# Designing a minibinder for a DUF1036 protein

The target is a DUF1036 domain-containing protein from Hypericibacter.

Target sequence: MMRWVKWLGLAVAAAWMTFATTPAHADYLICNKSSYKVYAAFGYWDAGQKAWTSEGWWTLEKGSCATVYKANLDQKKYYVYAESVDRDYFWDGNFPFCATDNEFTITGDSDCKSRGYYSINFFEVDVGDNRDWTTDLTD

Starting minibinder: QAEPPAWALAQLDSDEDEAHFRRFLLPLFKAQGGTDDAEFQQRIANGVTPEDIAAYRESKKKRKRIKQ

Co-folded model of the target and the binder:
Amino acid sequence: MMRWVKWLGLAVAAAWMTFATTPAHADYLICNKSSYKVYAAFGYWDAGQKAWTSEGWWTLEKGSCATVYKANLDQKKYYVYAESVDRDYFWDGNFPFCATDNEFTITGDSDCKSRGYYSINFFEVDVGDNRDWTTDLTD
Amino acid sequence: QAEPPAWALAQLDSDEDEAHFRRFLLPLFKAQGGTDDAEFQQRIANGVTPEDIAAYRESKKKRKRIKQ
Repeated sequence: MMRWVKWLGLAVAAAWMTFATTPAHADYLICNKSSYKVYAAFGYWDAGQKAWTSEGWWTLEKGSCATVYKANLDQKKYYVYAESVDRDYFWDGNFPFCATDNEFTITGDSDCKSRGYYSINFFEVDVGDNRDWTTDLTD
Repeated sequence: QAEPPAWALAQLDSDEDEAHFRRFLLPLFKAQGGTDDAEFQQRIANGVTPEDIAAYRESKKKRKRIKQ
């Protein structure tokens, strides 16, 4: 009888390996690797709304990151704007999106002023087929 | 959002330039003890001075665009 009890302990250890799960999605991060405190905004295609969408403002201390998009990336192109709080440095480009003075989520990138917003030029990021991404702001 | 007075808008080159002007004023407003959006919108609508425009133009001369 005692010889058979030795083998019951090995079966329990295997069950824990089959229930491990991984996160369901990856994210878009903006990391402030510049010498400055920055404000950042993010632009993306909202497939559900069928519209270019912008979000802001993220306040990034020197050396910090923000998660600006909490889903798997399903587009090749994303858009970022940043400015230093001291106003000396701008990370921008040629792609206009709407923004405001305060925190925002704005559907649509046209008619910003007539809707009570303003337009700011974002830079484009090509993430290819990657499902997550990190944009580092450097000076 | 409140619009700057017409005389101030006439000193700005575009809607984008107005955006940068508002973002220039915002940290100054906060540094002077400003705390809420309604108060900032009053600063924009009723409190813009020629000195604000002049200071913005000096700041604009110093700023640098960073390529990614």

All structures and binding outcomes here are computed predictions, with none measured in the lab.

1. The first step puts asparagine in place of the binder's Asp37, a helix 3 residue that rests against the target's Asn102 and hydrogen bonds to it. The replacement is predicted to stabilize the complex, and this design becomes the template, the running best on which later steps build. Asn37 keeps the same contacts, so they do not explain the gain. One possibility is that a neutral amide sits more comfortably than an acid near the target's Asp101.

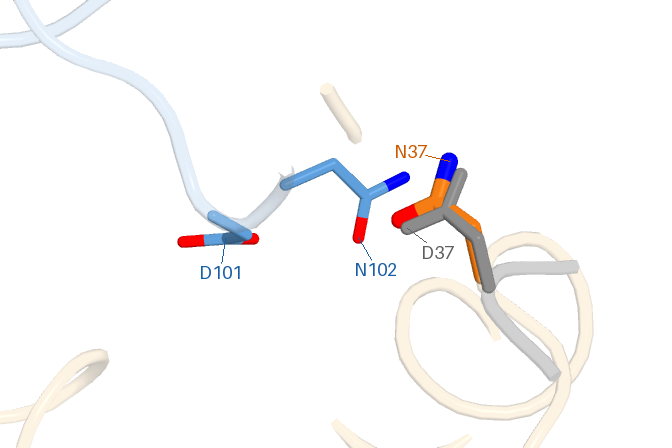
Asparagine in place of binder Asp37, by target Asp101 and Asn102, with the old side chain gray, the new one orange and the target's residues blue. The close-ups each come from a single predicted structure, whose polar contacts are dashed; some don't hold up in repeat predictions, and the text doesn't count them.

2. Next come lysine in place of the binder's Arg23 and tryptophan in place of its Lys64. Arg23, in helix 2, forms a salt bridge with the target's Glu83 and lies against Trp57, Arg87 and Tyr118. Lys64, in the tail, touches the target's Tyr89 and makes backbone hydrogen bonds with Asp88 and Phe90. Together the replacements are predicted to destabilize the complex severely, and both are dropped. The binder has no reliable modelled position, so there are no new contacts to read and no way to divide the blame.

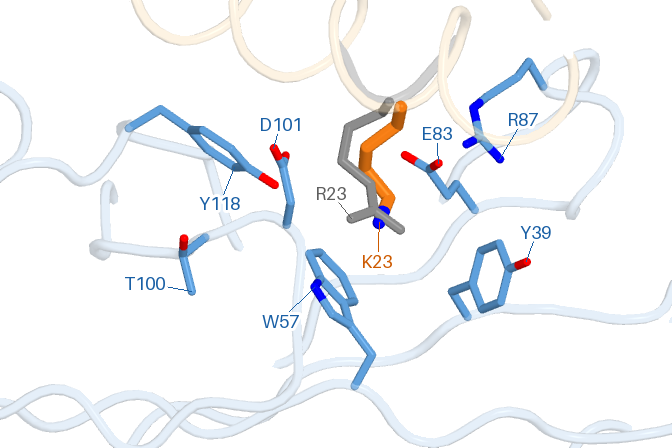
Lysine in place of binder Arg23, with target residues including Trp57, Glu83, Arg87 and Tyr118.

3. This step tries phenylalanine in place of Arg63 and isoleucine in place of Lys64, both in the binder's tail. Arg63 leans on the target's Phe90 near the like-charged Arg87, while Lys64 pairs with the target's backbone and touches Tyr89. Binding is predicted to diminish sharply, and the template stays. The prediction cannot place the binder with any certainty. Two greasy side chains may suit this partly charged surface poorly, but either replacement could be responsible.

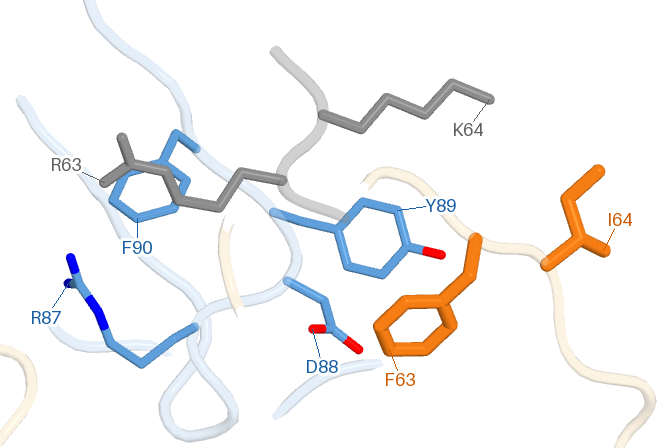
Phenylalanine in place of binder Arg63 and isoleucine in place of Lys64, overlaid on the template's pose by target Arg87, Asp88, Tyr89 and Phe90.

4. Phenylalanine goes in place of the binder's Arg23, which bridges to the target's Glu83 and contacts Trp57, Arg87 and Tyr118. The replacement is predicted to destabilize the complex greatly and is not kept. Phe23 still meets the target's Trp57 and Tyr118, but it cannot form a salt bridge. The binder's Arg63 takes up Glu83 instead, while its His20 loses a hydrogen bond to the target's Arg87. Aromatic contact alone does not seem to be enough here.

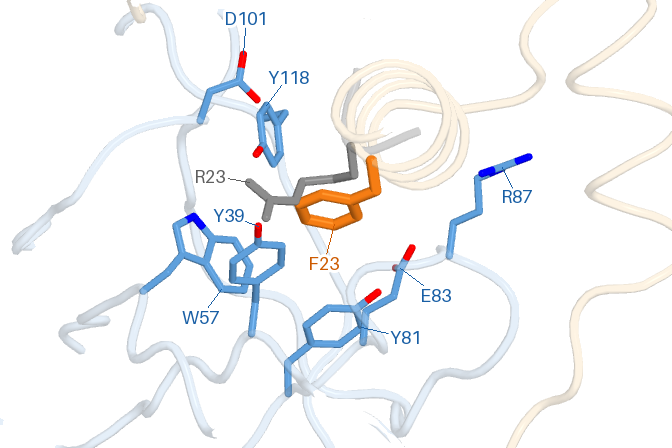
Phenylalanine in place of binder Arg23, near target Trp57, Glu83, Arg87 and Tyr118.

5. In the binder's tail, lysine goes in place of Arg65, which lies against the target's Asp92 in a salt bridge. Predicted binding is essentially unchanged, so the template keeps arginine. Lys65 preserves both the contact and the bridge, though a few contacts shift elsewhere. Either positive side chain appears able to serve this aspartate.

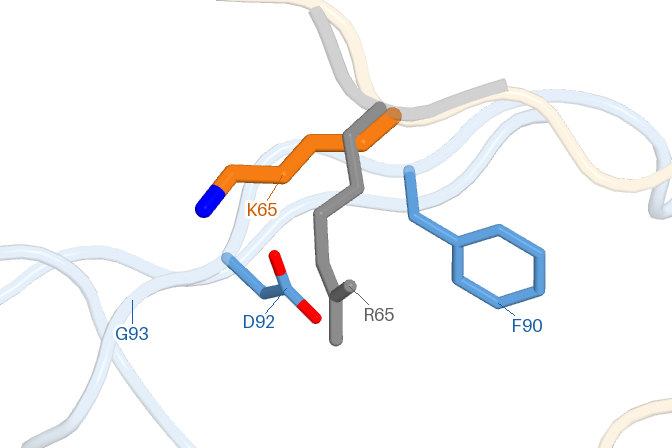
Lysine in place of binder Arg65, with target Phe90, Asp92 and Gly93.

6. Here the replacement is methionine in place of the binder's Arg63, the residue that rests on the target's Phe90 close to Arg87. The complex is predicted to be about as stable as before, and the template is unchanged. Met63 still lies against Phe90, without bringing a positive charge near Arg87. In this template, a long, flexible side chain seems sufficient whether or not it is charged.

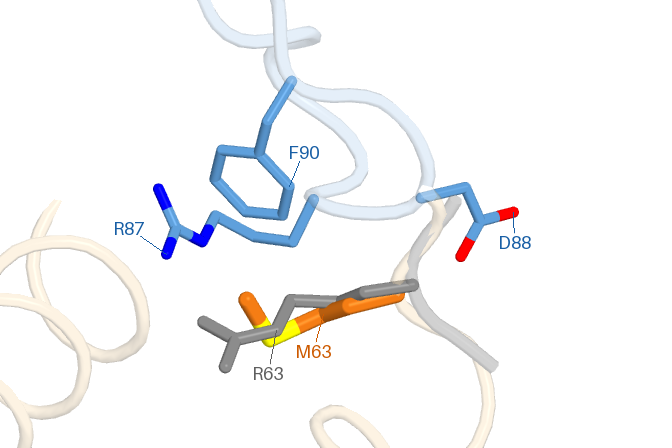
Methionine in place of binder Arg63, by target Arg87, Asp88 and Phe90.

7. Leucine goes in place of the binder's Asp15, a helix 2 residue that touches the target's Lys113 and forms a salt bridge with it. This is predicted to diminish binding substantially, and aspartate stays. Leu15 only grazes the lysine, and the binder's Gln1 and His20 also lose contacts. The likely cost is the charge pair, since a hydrocarbon side chain offers nothing to the lysine's positive tip.

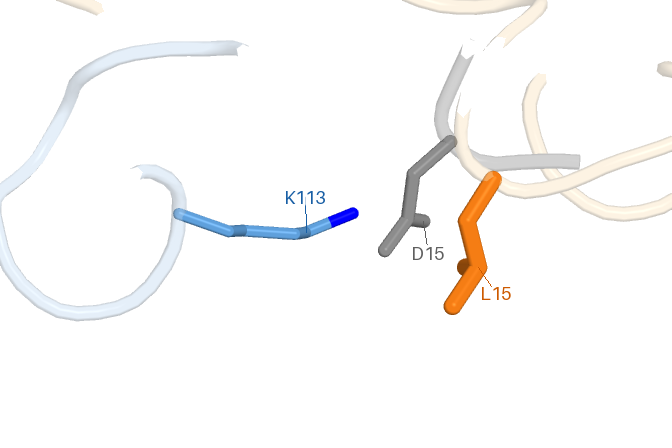
Leucine in place of binder Asp15, beside target Lys113.

8. This step combines tyrosine in place of the binder's Lys62 with leucine in place of its Lys64. Lys62, in helix 4, just brushes the target's Asp88, while Lys64 touches Tyr89 and bonds through its backbone to Asp88 and Phe90. The pair is predicted to destabilize the complex heavily and is set aside. No dependable bound arrangement emerges. All three designs that lose Lys64 fare this way, which suggests it matters, but each also carries a second replacement.

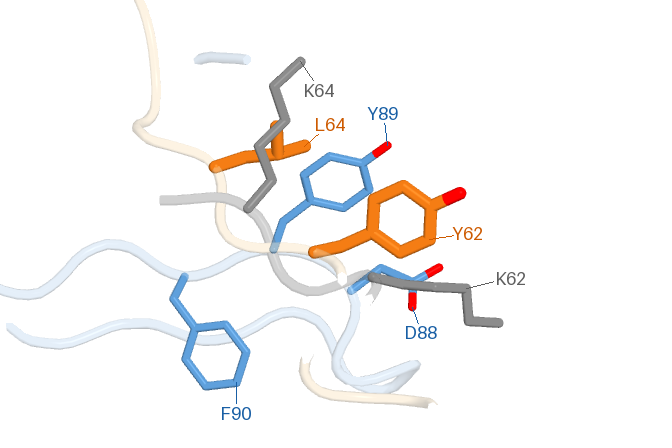
Tyrosine in place of binder Lys62 and leucine in place of Lys64, overlaid on the template's pose by target Asp88, Tyr89 and Phe90.

9. Glutamine is tried in place of the binder's Arg23, the partner of the target's Glu83 and neighbor of Trp57, Arg87 and Tyr118. A large loss of binding is predicted, so arginine remains. Gln23 touches Arg87 and Tyr118 but gives up Trp57 and the salt bridge. As with phenylalanine, the binder's Arg63 picks up Glu83 without rescuing the design. The site probably wants arginine's combination of reach, charge and a flat end that can lie against aromatic rings.

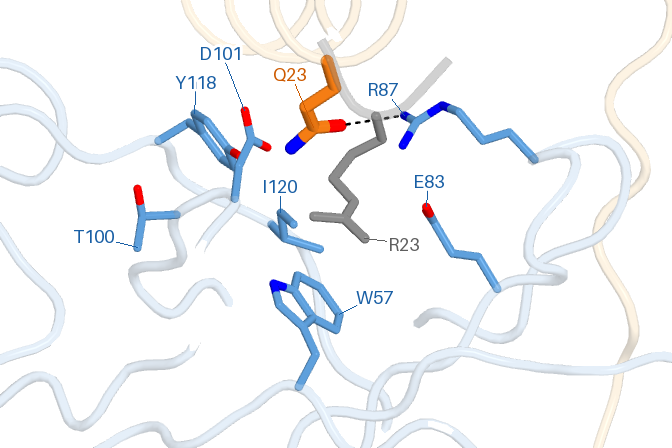
Glutamine in place of binder Arg23, near target Trp57, Glu83, Arg87 and Tyr118.

10. In helix 3 of the binder, leucine goes in place of Phe40, which presses against the target's Asp101. The replacement is predicted to destabilize the complex and is not carried forward. Leu40 touches the same aspartate, so the contacts leave the loss unexplained. The larger ring may fill the space better or help hold the binder's helices together.

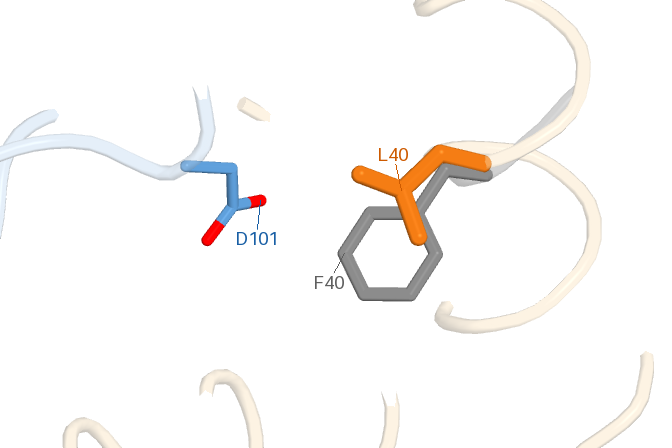
Leucine in place of binder Phe40, next to target Asp101.

11. Glutamate goes in place of Gln68 at the end of the binder's tail. The glutamine lies against the target's Trp91 and Phe123, and hydrogen bonds to Trp91 and the backbone of Asp136. Binding is predicted to diminish, and the template keeps glutamine. Glu68 makes no lasting contact with the target. Although similar in shape, it lacks the amide's hydrogen bond donor, and its charge is probably unwelcome among aromatic rings near the target's Asp136 and Asp139.

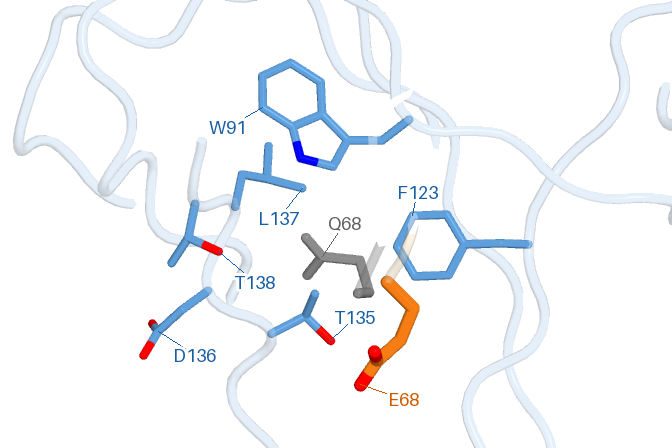
Glutamate in place of binder Gln68, with target residues including Trp91, Phe123 and Asp136.

12. Serine goes in place of the binder's His20, a helix 2 residue that hydrogen bonds to the target's Arg87 and touches Phe90. This is predicted to boost binding, and the Ser20 design becomes the template. Serine gives up Phe90 but bonds to Arg87 through both its side chain and the backbone. The binder's Arg63 now also lies against Arg87 and bonds to its backbone, while Pro27 reaches the target's Val85. A smaller polar residue may let this target loop settle closer.

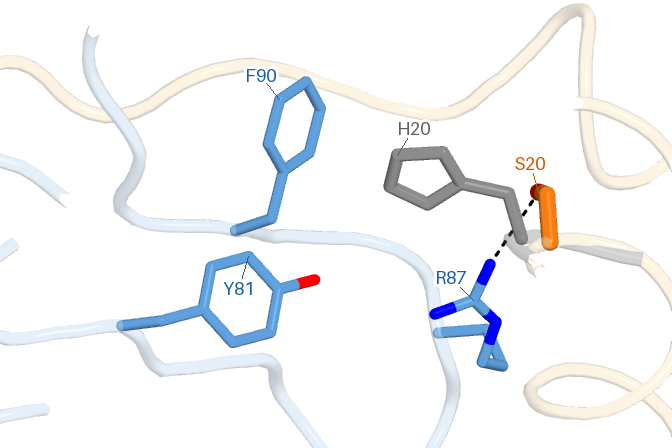
Serine in place of binder His20, with target Tyr81, Arg87 and Phe90.

13. The next replacement is glutamine in place of the binder's Glu16, a helix 2 residue with no persistent target contact in the template. It is predicted to destabilize the complex, so Glu16 stays. Gln16 does form a hydrogen bond with the target's Asn121, and the binder's Glu3 gains a salt bridge to Lys113. However, the binder's Arg23 loses touch with the target's Tyr118, and Pro27 with Val85. Those losses may outweigh the new bonds, though the contacts give no firm answer.

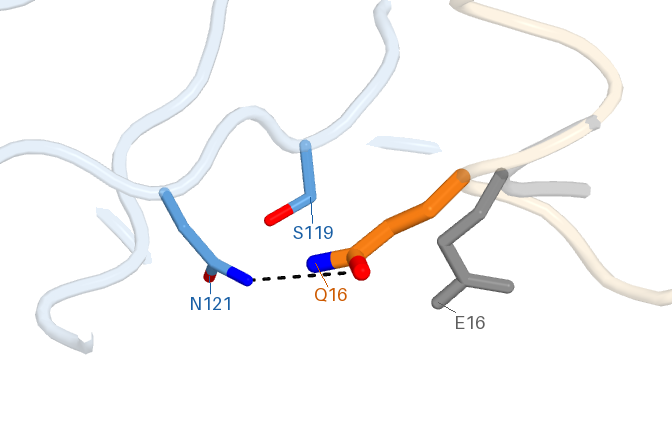
Glutamine in place of binder Glu16, near target Ser119 and Asn121.

14. Helix 2 of the binder receives alanine in place of Pro27 and arginine in place of Lys30. Pro27 sits against the target's Val85 and Arg87, while Lys30 hardly reaches Tyr39. The two replacements are predicted to stabilize the complex, and both enter the template. Ala27 keeps the Arg87 contact, and Arg30 hydrogen bonds to the backbone of the target's Asp101. The binder's Arg22 and Leu26 also close against Asp101, although Ser20 loses its backbone bond to Arg87. Alanine may make a more regular helix and arginine may tether the Asp101 loop, but neither can be credited alone.

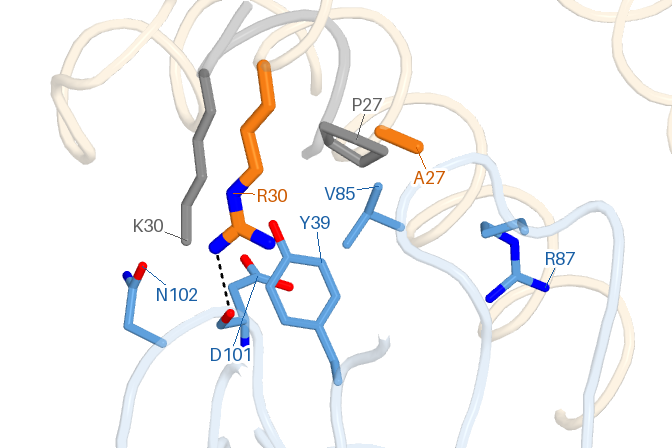
Alanine in place of binder Pro27 and arginine in place of Lys30, with target Tyr39, Val85, Arg87, Asp101 and Asn102.

15. This step puts glutamate in place of the binder's Arg23 and tyrosine in place of its Arg30. Arg23 holds its salt bridge to the target's Glu83, contacts Trp57 and Arg87, and by now also hydrogen bonds to Tyr118. Arg30 bonds to the backbone of the target's Asp101. The pair is predicted to diminish binding drastically, and neither is kept. Where the binder would sit becomes uncertain. An acid facing Glu83 should be repelled, which fits the other results at position 23, but the tyrosine may contribute too.

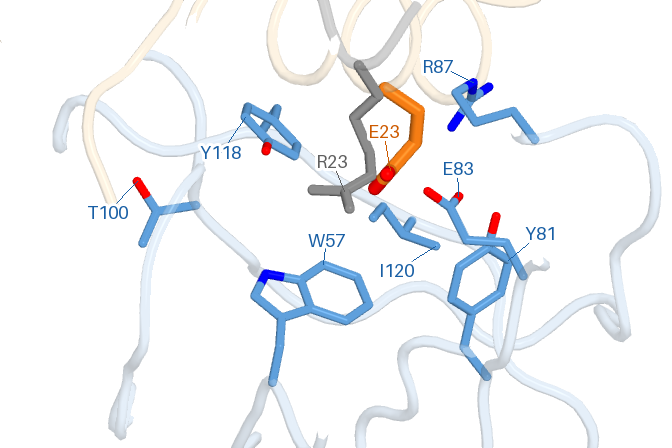
Glutamate in place of binder Arg23, overlaid on the template's pose by target Trp57, Glu83, Arg87 and Tyr118.

16. Lysine goes in place of the binder's Arg22, which lies against the target's Tyr118 and Asp101 and forms a salt bridge with the latter. The replacement is predicted to destabilize the complex greatly, leaving the template as it is. Lys22 keeps the charge but finds no stable partner, and the binder's Gln1 loses its hydrogen bonds to the target's Thr100, Asp101 and Gly116. Unlike position 65, this site seems to need arginine's broad, flat end, which can engage an acid and a ring at once.

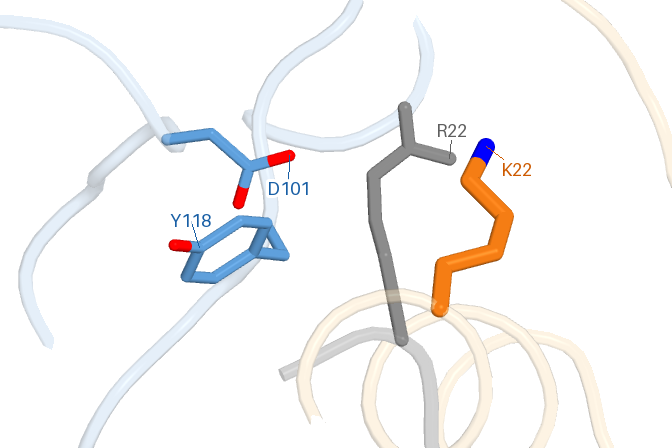
Lysine in place of binder Arg22, between target Asp101 and Tyr118.

17. Tyrosine is tried in place of the binder's Phe24, a helix 2 residue that only skims the target's Arg87. Little change in binding is predicted, and the template retains phenylalanine. Tyr24 makes the same glancing contact, while the binder's Gln1 slips off the target's Tyr118. The added hydroxyl apparently has nothing to engage at this edge of the interface.

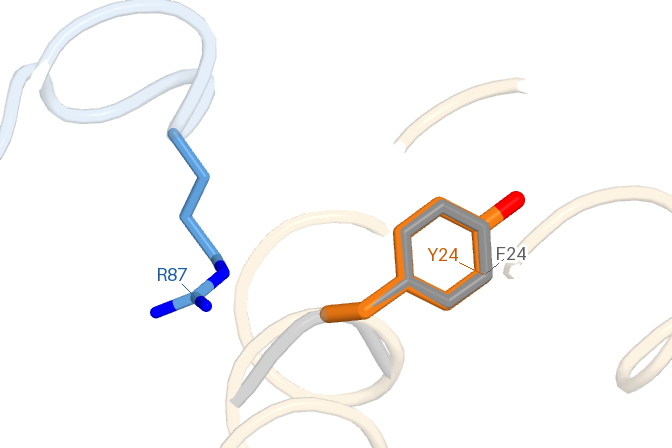
Tyrosine in place of binder Phe24, near target Arg87.

18. Leucine in place of the binder's Arg22 is paired with lysine in place of its Ile66. Arg22 engages the target's Asp101 and Tyr118. Ile66, in the tail, nestles against the target's Tyr89, Trp91 and Asp139 and pairs with the backbone of Phe90. Binding is predicted to diminish steeply, and both replacements are discarded. The prediction yields no trustworthy placement of the binder. Leucine cannot form the salt bridge and lysine brings charge into a largely aromatic patch, so either could be the cause.

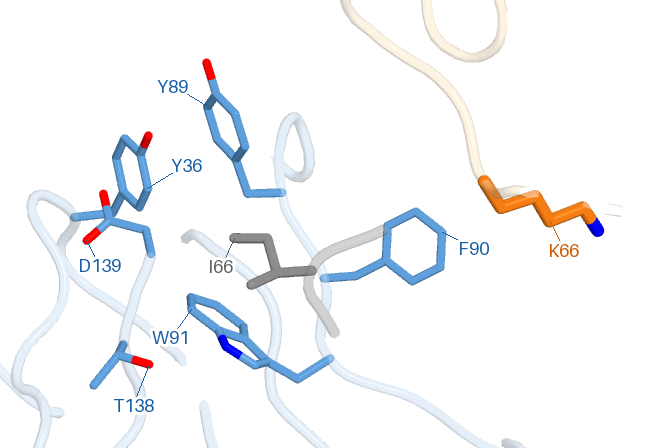
Lysine in place of binder Ile66, overlaid on the template's pose by target Tyr89, Phe90, Trp91 and Asp139.

The best design overall is the template from step 14. It carries serine in place of His20, alanine in place of Pro27, arginine in place of Lys30 and asparagine in place of Asp37. Its interface is modelled with confidence, and it is predicted to bind far better than the starting design.

Final minibinder: QAEPPAWALAQLDSDEDEASFRRFLLALFRAQGGTDNAEFQQRIANGVTPEDIAAYRESKKKRKRIKQ

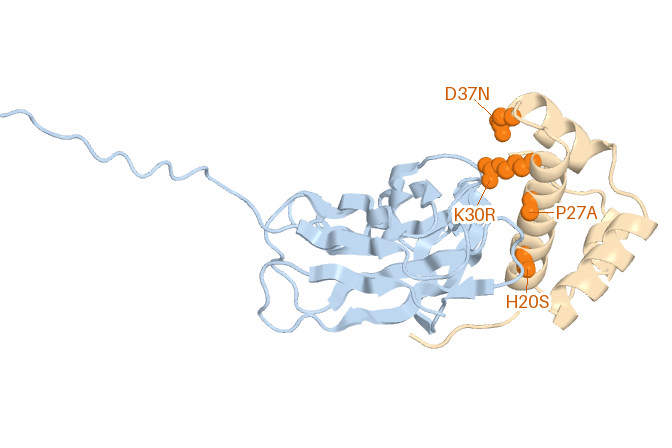
The whole final complex, with the target pale blue, the binder pale orange and the side chains that differ from the start as orange spheres.

Against this target, the predictions favor a binder whose helix 2 presents arginine at positions 22 and 23. The first engages the target's Asp101 and Tyr118, and the second bridges to Glu83 beside Trp57 and Tyr118. They also favor an acid at binder position 15 for the target's Lys113, a small polar residue at 20 for Arg87, and glutamate over glutamine at 16. Around the target's Asp101 and Asn102, the preferred binder has a neutral amide at 37, phenylalanine at 40, and Arg30 together with Ala27.

The binder's tail supplies the other main grip, pairing its backbone with the target's Asp88 and Phe90. Here the predictions favor a positive residue at 65 for the target's Asp92 and glutamine at 68 for Trp91 and Phe123. Binder Lys64 and Ile66 are best retained, though neither is tested alone, while positions 24, 63 and 65 tolerate the modest single replacements tried. The things to avoid are losing either central arginine, even to lysine, trading the acid at 15 for a greasy residue, and putting an acidic side chain at the tip of the tail.